Side-chain replacements in a nanobody modelled against ThiJ

The starting design is a 124-residue nanobody that sits against a group of helices and a neighboring loop on the bacterial thiamine biosynthesis protein ThiJ. All structures and effects of sequence changes described here are computed, not measured. Residues are numbered sequentially along each chain.

Target sequence: MRVLFPLPTHDFDPTESSIPWRALVDAGHEVVFATPDGRPSHADDRIISGRGFALWRQFLRAGVHARDTYAEMAASDAFQHPLRYDDLDLKAFDGVVLTGGHAPGMKSYLESPIVQALVAEHMRAGKPVGAICHGVLVAARARDPQTGRSVLHGRKTTALTRAQELTAWALTGLWLGSYYRTYPKTVQDEVTEALASPDDFISGPFSIRREGPRKPGIGFVVRDRNYVSGRFYVDAYRFAEAYLDIIQTRAA

Starting nanobody: QVQLVESVGGLVQPGDSLRLSCAASGPTFNSYHMAWFRQVPGKEREFVSHISRSGFTYYADSVEGRFTISRDSAKRTVYLQMNTLAPEDTAAYYCAAHKGFALYYADPSSYDSWGQGTLVTVSS

Predicted starting complex, target first:
């Protein structure tokens, strides 16, 4: 299977990208990256280093396994030679993974009409679509050309919840300002506006504990047919597992 | 299911090396992720090392740099090269296998098949 990871120019979340990447490559699937200009992207430096998180570093910095995995992803040939958004063939892939990140560099990806069109084509074709955190905004903004509505209209989804977004901002806002607030509207609020009903947004249980290689699956995902969504980095392993299951069921 | 048989362990001195092997029987060796765990009596089973079906490896912090896991598909065997052994490495070593999600590699409940274990003793 050939899976596309569209990325911003920079500022994507290293856990939400590299864990799904590792799971797919380890299972023998091909991952292709795309960036707006075809140059290699790089992850959010604060999340990698933990710089600026003070007492909250334990919870906000990417974990060791995720940082090591990101380093391997970043060194990979596919990551160093991404496709350019303007060169994408919307039908050339078997699936798409929409990673998260909240810093301003994400806007080049979150606002791209080309990435939105890619998602709309995958949803129309019933091809696997995974979206985590802010990546769900891309799906919410993608329009079904037949209905004029979001491709998420009539689907159940999760995303970065209002509680998690505002908690991260509240814990760091005195010195990081709006770093955790990509847009004035929260991710959950924007995504919910795209749904057929507010009840179709599923928040899951509150948690800031990371999953890892030892931890039993405590992450939360929402799957609706070919579409799976996660909330943020704490769900990344469960999200990767659920997406891989969709890909491998379709390949059979 | 796959059946797993570990090599005979041994009694060694601190600083010595030892190589364990785990022979797998069954038709689908290449479909399995493989791991080594160890257990000291009275304690829970501890993750040592993992090798995915595609060859990617993970190590527990306590053994990284000293132990090396490898696999040989032709011989249907997984190996654990243990260098610079210390008394803390004394344990029963178990080979394990699963076909599930590889990134939960350190959780014993992820594994479907286990060997009977082999004792490695590092004397003082």
């Amino acid at each position: 299977m050939r899976v596309l990871f569209p990325l911003p120019t920079h500022d994507f979340d290293p856990t939400e990208s590299s864990i799904p990447w590792r799971a797919l490559v380890d299972a023998g699937h091909e991952v292709v990256f795309a960036t707006p200009d075809g140059r290699p992207s790089h992850a959010d430096d604060r999340i990698i280093s933990g710089r600026g998180f003070a007492l909250w570093r334990q919870f906000l910095r990417a974990g060791v396994h995720a940082r090591d995995t990101y380093a391997e992803m970043a060194a990979s040939d596919a990551f160093q030679h991404p496709l350019r958004y303007d060169d994408l063939d919307l039908k050339a892939f078997d699936g798409v993974v929409l990673t998260g990140g909240h810093a301003p560099g994400m806007k080049s990806y979150l606002e791209s009409p080309i990435v939105q069109a890619l998602v709309a084509e995958h949803m129309r074709a019933g091809k696997p679509v995974g979206a985590i955190c802010h990546g769900v905004l891309v799906a919410a903004r993608a329009r079904d050309p037949q209905t004029g509505r979001s491709v998420l209209h009539g689907r159940k989804t999760t995303a970065l919840t209002r509680a998690q977004e505002l908690t991260a901002w509240a814990l760091t806002g005195l010195w990081l300002g709006s770093y955790y607030r990509t847009y004035p509207k929260t991710v959950q609020d924007e995504v919910t506006e795209a749904l057929a009903s507010p009840d179709d947004f599923i928040s899951g249980p509150f948690s800031i504990r990371r999953e890892g290689p030892r931890k039993p699956g405590i992450g939360f995902v929402v799957r609706d047919r070919n579409y799976v969504s996660g909330r943020f980095y704490v769900d990344a392993y469960r999200f990767a597992e659920a997406y891989l299951d969709i890909i491998q069921t379709r390949a059979a | 299911q796959v059946q797993l048989v570990e090599s005979v362990g041994g009694l060694v001195q601190p600083g010595d090396s030892l190589r364990l092997s785990c022979a797998a029987s069954g038709p689908t060796f290449n479909s399995y992720h493989m791991a080594w765990f160890r257990q000291v009596p009275g304690k829970e089973r501890e993750f040592v090392s993992h090798i995915s079906r595609s060859g990617f490896t993970y190590y527990a912090d306590s053994v990284e740099g000293r132990f090396t896991i490898s696999r040989d598909s032709a011989k249907r065997t997984v190996y654990l090269q243990m260098n610079t052994l210390a008394p803390e490495d004394t344990a029963a070593y178990y080979c394990a296998a699963h076909k599930g999600f590889a990134l939960y590699y350190a959780d014993p409940s992820s594994y479907d098949s286990w060997g009977q274990g082999t004792l490695v003793t590092v004397s003082s």

From the binder's CDR2 loop, Ser52 and Ser54 hydrogen-bond to target Asp26, and Phe56 rests against target Arg22. CDR3 lays Phe101 and Leu103 on the helices around target Ala23, while Tyr104 through Asp107 follow the target loop that carries Glu211, Pro213 and Arg214. Framework Glu44 forms a salt bridge with that arginine. Each mutant is built on the current lead, initially this design, and compared with it.

The first mutant changes binder Tyr58 to Leu, and the predicted effect is negative. The tyrosine in CDR2 only grazes target Arg22 and His65, yet with leucine no reliable binding pose is found. Such light contacts do not explain the loss, although the ring's reach or its hydroxyl may matter.

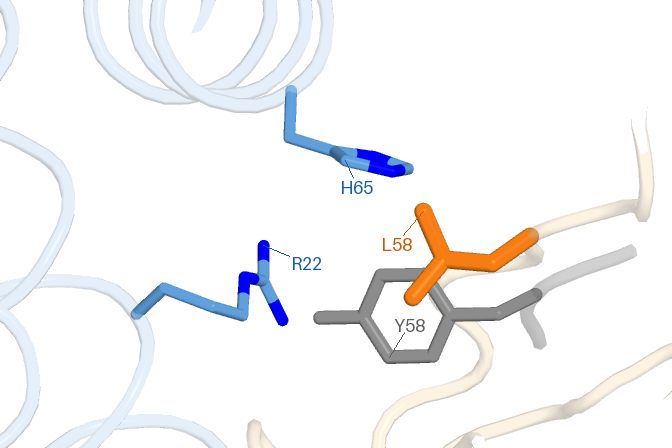
Tyr58 to Leu beside target Arg22 and His65, with the old side chain gray, the new one orange and target residues blue. The close-ups each come from a single predicted structure, whose polar contacts are dashed; only those that persist from model to model count as bonds in the text.

Changing Ala102 to Tyr together with Asp107 to Trp is strongly disfavored by the calculation. In the lead, these CDR3 residues brush target Asp26 and lean on target Arg214, respectively. The mutant cannot be placed with confidence. Either large ring could crowd the interface, and a negative charge beside the arginine is also lost.

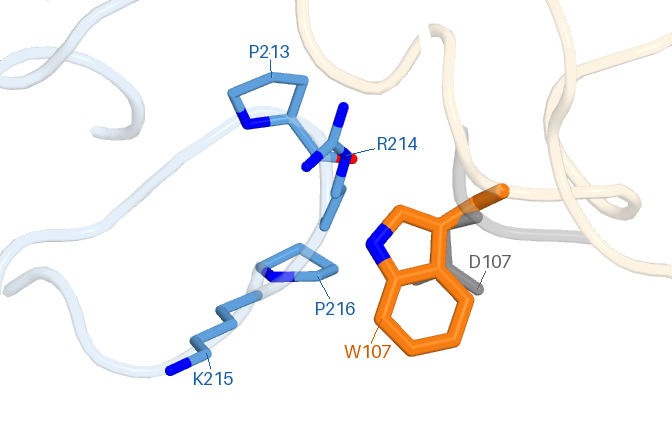
Asp107 to Trp with target Pro213, Arg214, Lys215 and Pro216.

With Ser54 to Asp and Phe101 to Arg, predicted affinity decreases sharply. Ser54 hydrogen-bonds to both the side chain and backbone of target Asp26, and Phe101 covers target Ala23, Ala240, Glu241 and Leu244. No dependable pose remains. The new aspartate may repel Asp26, and the arginine brings charge to a largely nonpolar patch; either could be responsible.

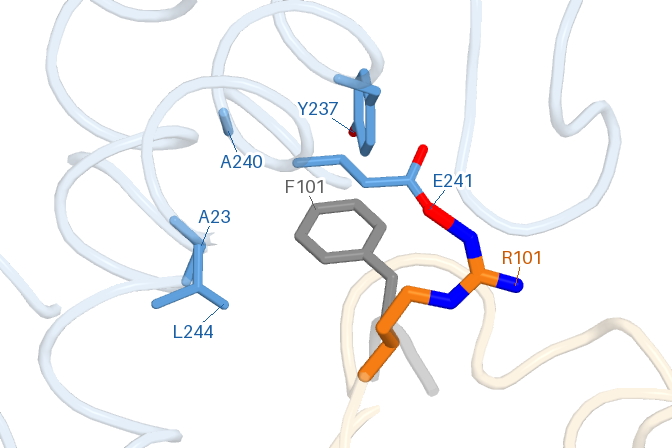
Phe101 to Arg among target Ala23, Tyr237, Ala240, Glu241 and Leu244.

The pairing of Phe101 to Tyr with Asp107 to Ser is computed to be highly unfavorable. It adds a hydroxyl to the ring lying on the target helices and shortens and neutralizes the side chain next to target Arg214. The position of the binder becomes uncertain, and this mutant alone cannot show which replacement is at fault.

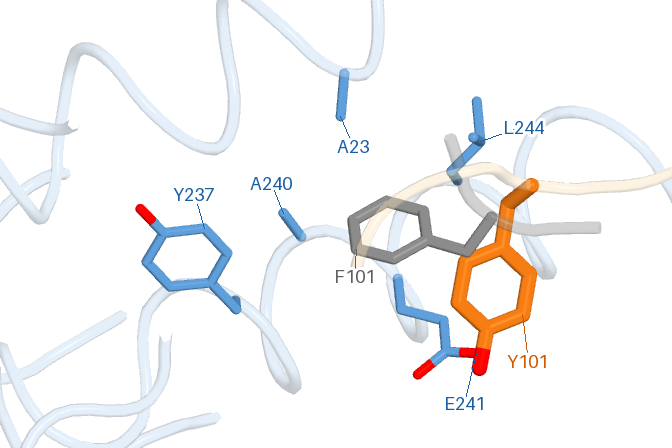
Phe101 to Tyr, overlaid on the lead's pose, near target Ala23, Ala240, Glu241 and Leu244.

Replacing both His33 and Tyr105 with Arg is predicted to be very deleterious. His33, in CDR1, has no lasting contact with the target, whereas Tyr105 lies against target His65 and Pro213. The mutant yields no trustworthy complex. Loss of that ring is a plausible cause, though an effect of Arg33 cannot be excluded.

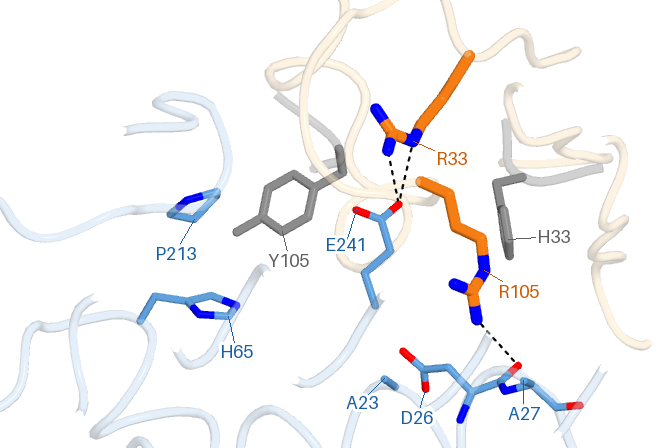
Tyr105 to Arg and His33 to Arg, with target residues including Asp26, His65, Pro213 and Glu241.

For Leu103 to Met combined with Ala106 to Trp, the predicted effect is strongly negative. Leu103 fits against target Arg22, Ala23 and Tyr237. Ala106 touches target Pro213 and Arg214 and makes a backbone hydrogen bond to the proline. The mutant has no well-defined pose, perhaps because methionine fits the leucine's site poorly or because the rigid indole displaces the loop.

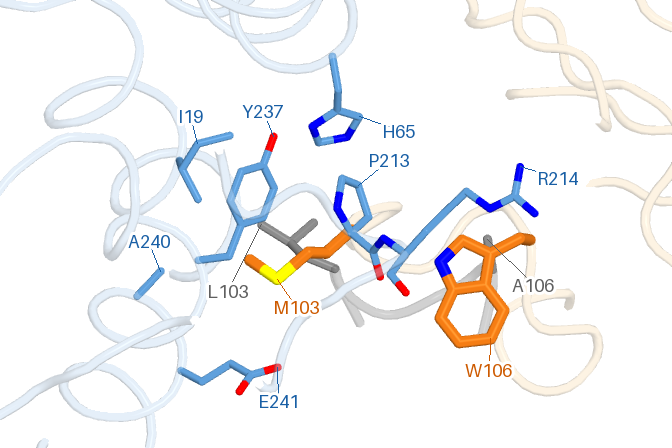
Leu103 to Met and Ala106 to Trp, with target residues including Ile19, Pro213, Arg214 and Tyr237.

The calculation heavily disfavors Ser54 to Val with Tyr105 to Lys. Valine lacks the hydroxyl that serine offers target Asp26, and lysine substitutes a flexible, charged chain for the ring against target His65 and Pro213. No convincing pose emerges, and the two effects cannot be separated.

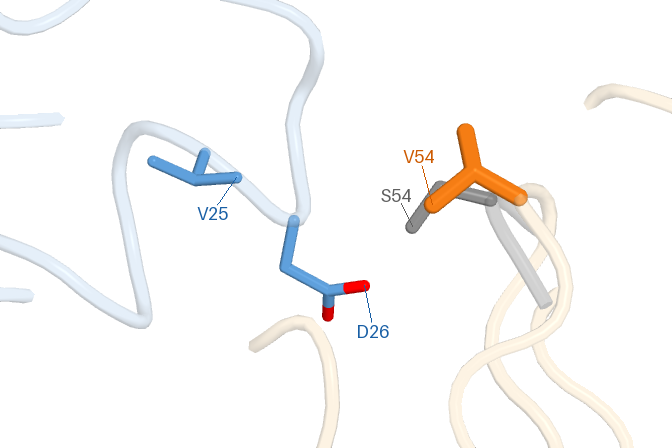
Ser54 to Val, overlaid on the lead's pose, beside target Val25 and Asp26.

Tyr105 to Arg on its own greatly decreases predicted affinity. This single replacement is enough to leave the complex unresolved, so Arg33 is not needed to explain the earlier double mutant. Target His65 and Pro213 both present rings, which probably suit a flat aromatic partner better than the cationic chain of arginine or lysine.

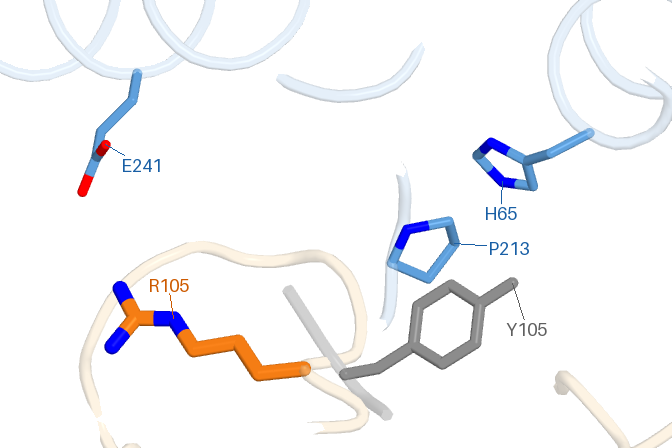
Tyr105 to Arg, overlaid on the lead's pose, with target His65, Pro213 and Glu241.

His33 to Tyr with Tyr104 to His is computed to be very unfavorable. Unlike His33, Tyr104 is closely engaged: it contacts target Glu211 and Tyr237 and hydrogen-bonds to Glu211 and the backbone of target Arg238. The mutant finds no secure placement. The shorter histidine may fail to reach these partners, although the change at position 33 could contribute. The starting design remains the current lead.

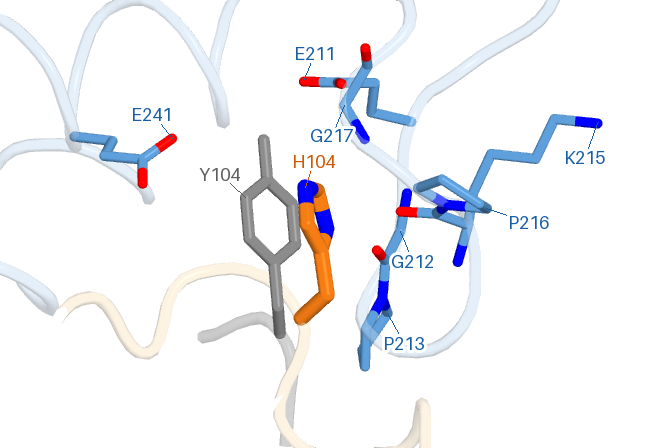
Tyr104 to His, overlaid on the lead's pose, with target residues including Glu211, Pro213 and Pro216.

Ser54 to Ala with Phe56 to His is predicted to be beneficial. Alanine gives up the serine's hydrogen bonds but stays against target Asp26. Where phenylalanine only touched target Arg22, histidine contacts and hydrogen-bonds to both Arg22 and target Glu72. An imidazole can both donate and accept hydrogen bonds, which may suit this oppositely charged pair, though neither replacement is tested alone. Elsewhere, binder Ser52 settles against Asp26, Arg53 reaches target Ala27, and Tyr58 hydrogen-bonds to target His65, while Phe101 loses target Leu244. Both replacements are carried forward.

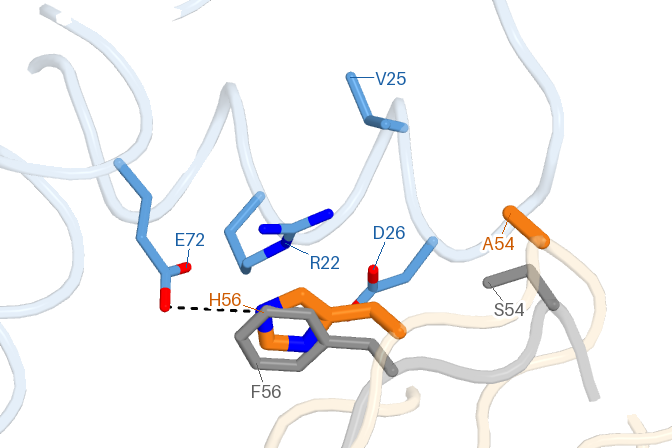
Phe56 to His and Ser54 to Ala with target Arg22, Val25, Asp26 and Glu72.

Changing Phe101 to Val increases predicted affinity. In the current lead, the ring lies on target Ala23, Tyr237, Ala240 and Glu241. Valine keeps Ala23 and Glu241, gives up the other two and recovers Leu244, while the bond from binder Tyr58 to target His65 disappears. A compact nonpolar group seems to fit between these helices better than a ring, consistent with the poor predictions for the mutants carrying arginine or tyrosine here. Val101 joins the lead.

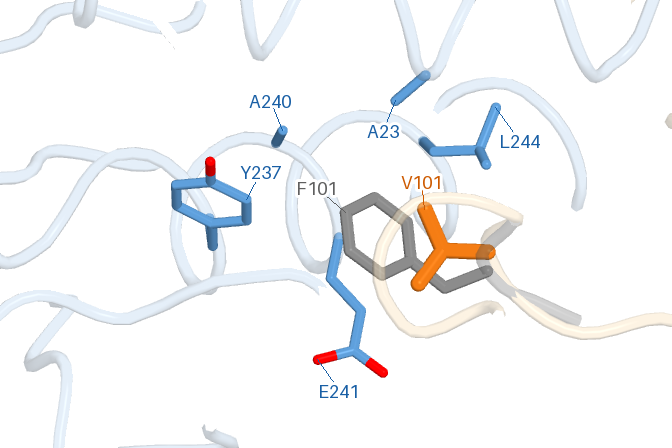
Phe101 to Val among target Ala23, Tyr237, Ala240, Glu241 and Leu244.

Ala106 to Pro together with Asp107 to Ser is predicted to be severely deleterious. In the lead, Ala106 retains its backbone bond to target Pro213, and Asp107 now rests on target Pro216. The mutant has no reliable pose. Proline lacks an amide hydrogen and restricts the backbone, so it could disrupt the pairing of the two loops, though the serine may share the blame.

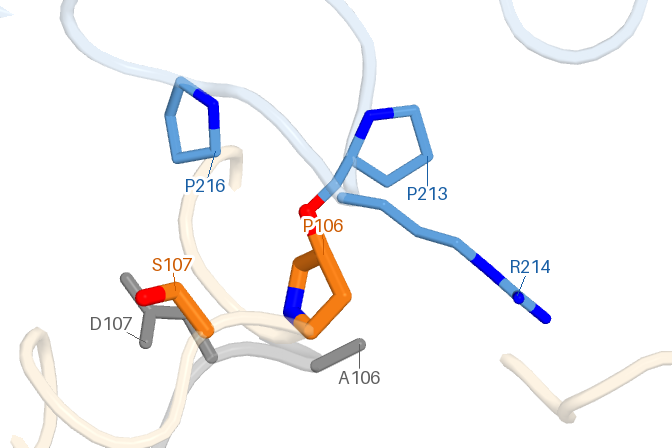
Ala106 to Pro and Asp107 to Ser beside target Pro213, Arg214 and Pro216.

The combination of Ala106 to Met and Pro108 to Val is favored by the calculation. Methionine preserves the backbone bond to target Pro213 and the contacts with Pro213 and Arg214. Neither residue at position 108 consistently touches the target, and binder Tyr58 now rests on target His65 and hydrogen-bonds to it again. Methionine may cover more of the target loop without the rigidity of tryptophan or proline, or removing Pro108 may relax CDR3; the contacts do not decide. Both replacements enter the lead.

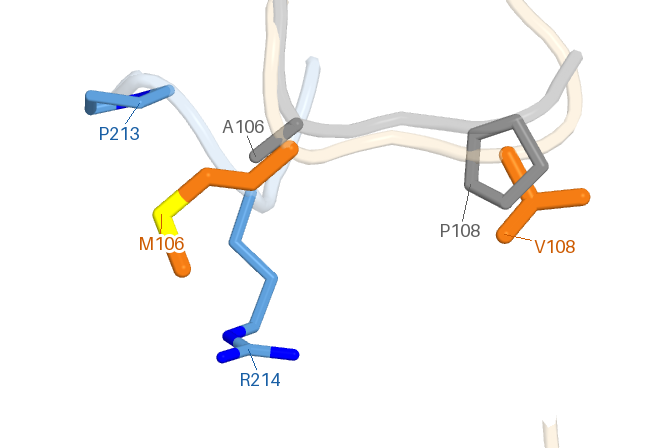
Ala106 to Met and Pro108 to Val near target Pro213 and Arg214.

Leu103 to Tyr with Asp107 to Phe has a large negative predicted effect. Tyrosine keeps the leucine's contacts with target Ile19, Ala23 and Tyr237, exchanges Arg22 for Ala240, and hydrogen-bonds to the backbones of Tyr237 and Glu241. Phe107 stays on target Pro216 but loses a backbone bond to Pro213. Although binder Lys99 gains a bond to target Gln248, binder Tyr58, Val101 and Tyr104 lose their packing against His65, Ala23 and Tyr237, respectively. The larger side chains appear to win new contacts by unseating their neighbors.

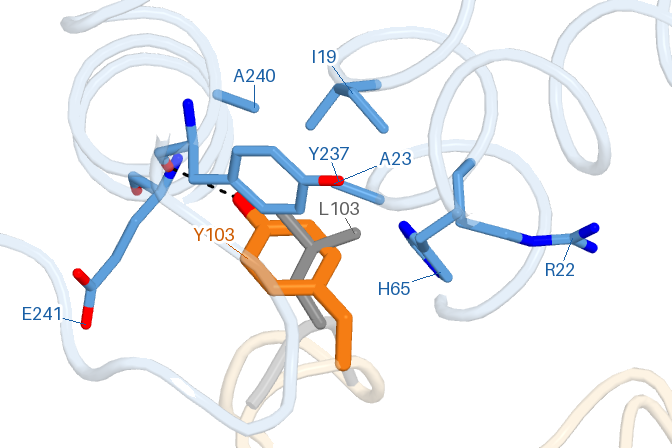
Leu103 to Tyr with target residues including Ile19, Arg22, Ala23, Tyr237 and Glu241.

Asp107 to Ser alone is predicted to be neutral, and the lead is unchanged. Serine still touches target Pro216 but lacks the backbone bond to Pro213, so neither that bond nor the charge seems essential here. This points to Tyr101 and Pro106 as the likelier problems in the earlier mutants containing Ser107, although those were built on different leads.

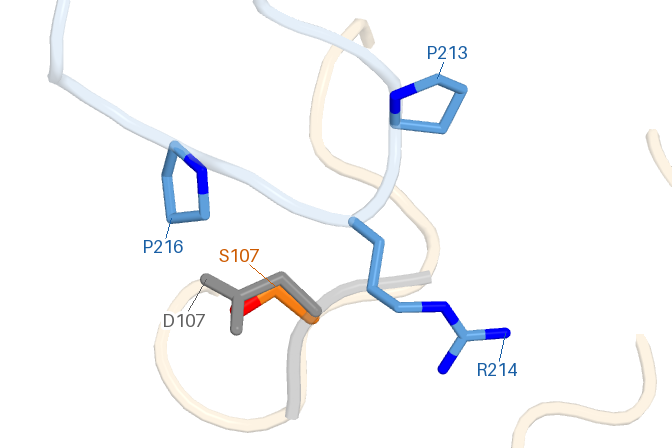
Asp107 to Ser beside target Pro213, Arg214 and Pro216.

The best design overall carries Ser54 to Ala, Phe56 to His, Phe101 to Val, Ala106 to Met and Pro108 to Val. It is strongly favored over the starting design by the calculation, and its interface is predicted with confidence.

Final nanobody: QVQLVESVGGLVQPGDSLRLSCAASGPTFNSYHMAWFRQVPGKEREFVSHISRAGHTYYADSVEGRFTISRDSAKRTVYLQMNTLAPEDTAAYYCAAHKGVALYYMDVSSYDSWGQGTLVTVSS

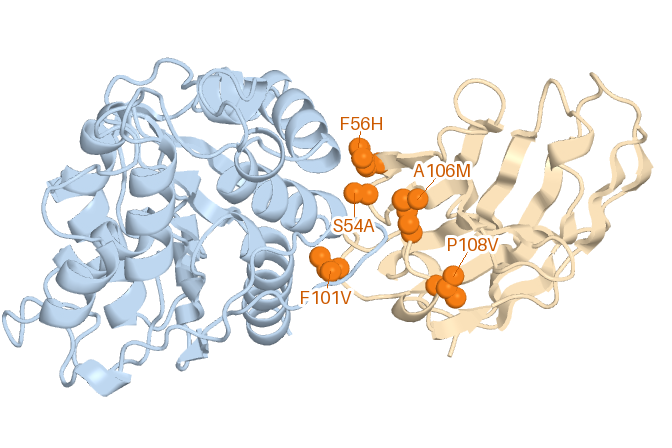
The final complex, with the target pale blue, the binder pale orange and side chains that differ from the start as orange spheres.

Against this target, the predictions favor a CDR2 with Ser52 and a small residue at 54 beside target Asp26, a histidine at 56 bridging target Arg22 and Glu72, and Tyr58 at target His65. On the helices around target Ala23, they favor aliphatic side chains, valine at binder position 101 and leucine at 103. Along the target loop they favor tyrosines at 104 and 105, facing Glu211 and Pro213, followed by methionine at 106 with its backbone free to bond to Pro213, in company with Val108. Position 107 accepts aspartate or serine.

The clearest changes to avoid are leucine at 58 and arginine at 105. Evidence from paired replacements also argues against charge or a polar ring at 101, proline at 106, and large rings at 102, 103, 106 and 107.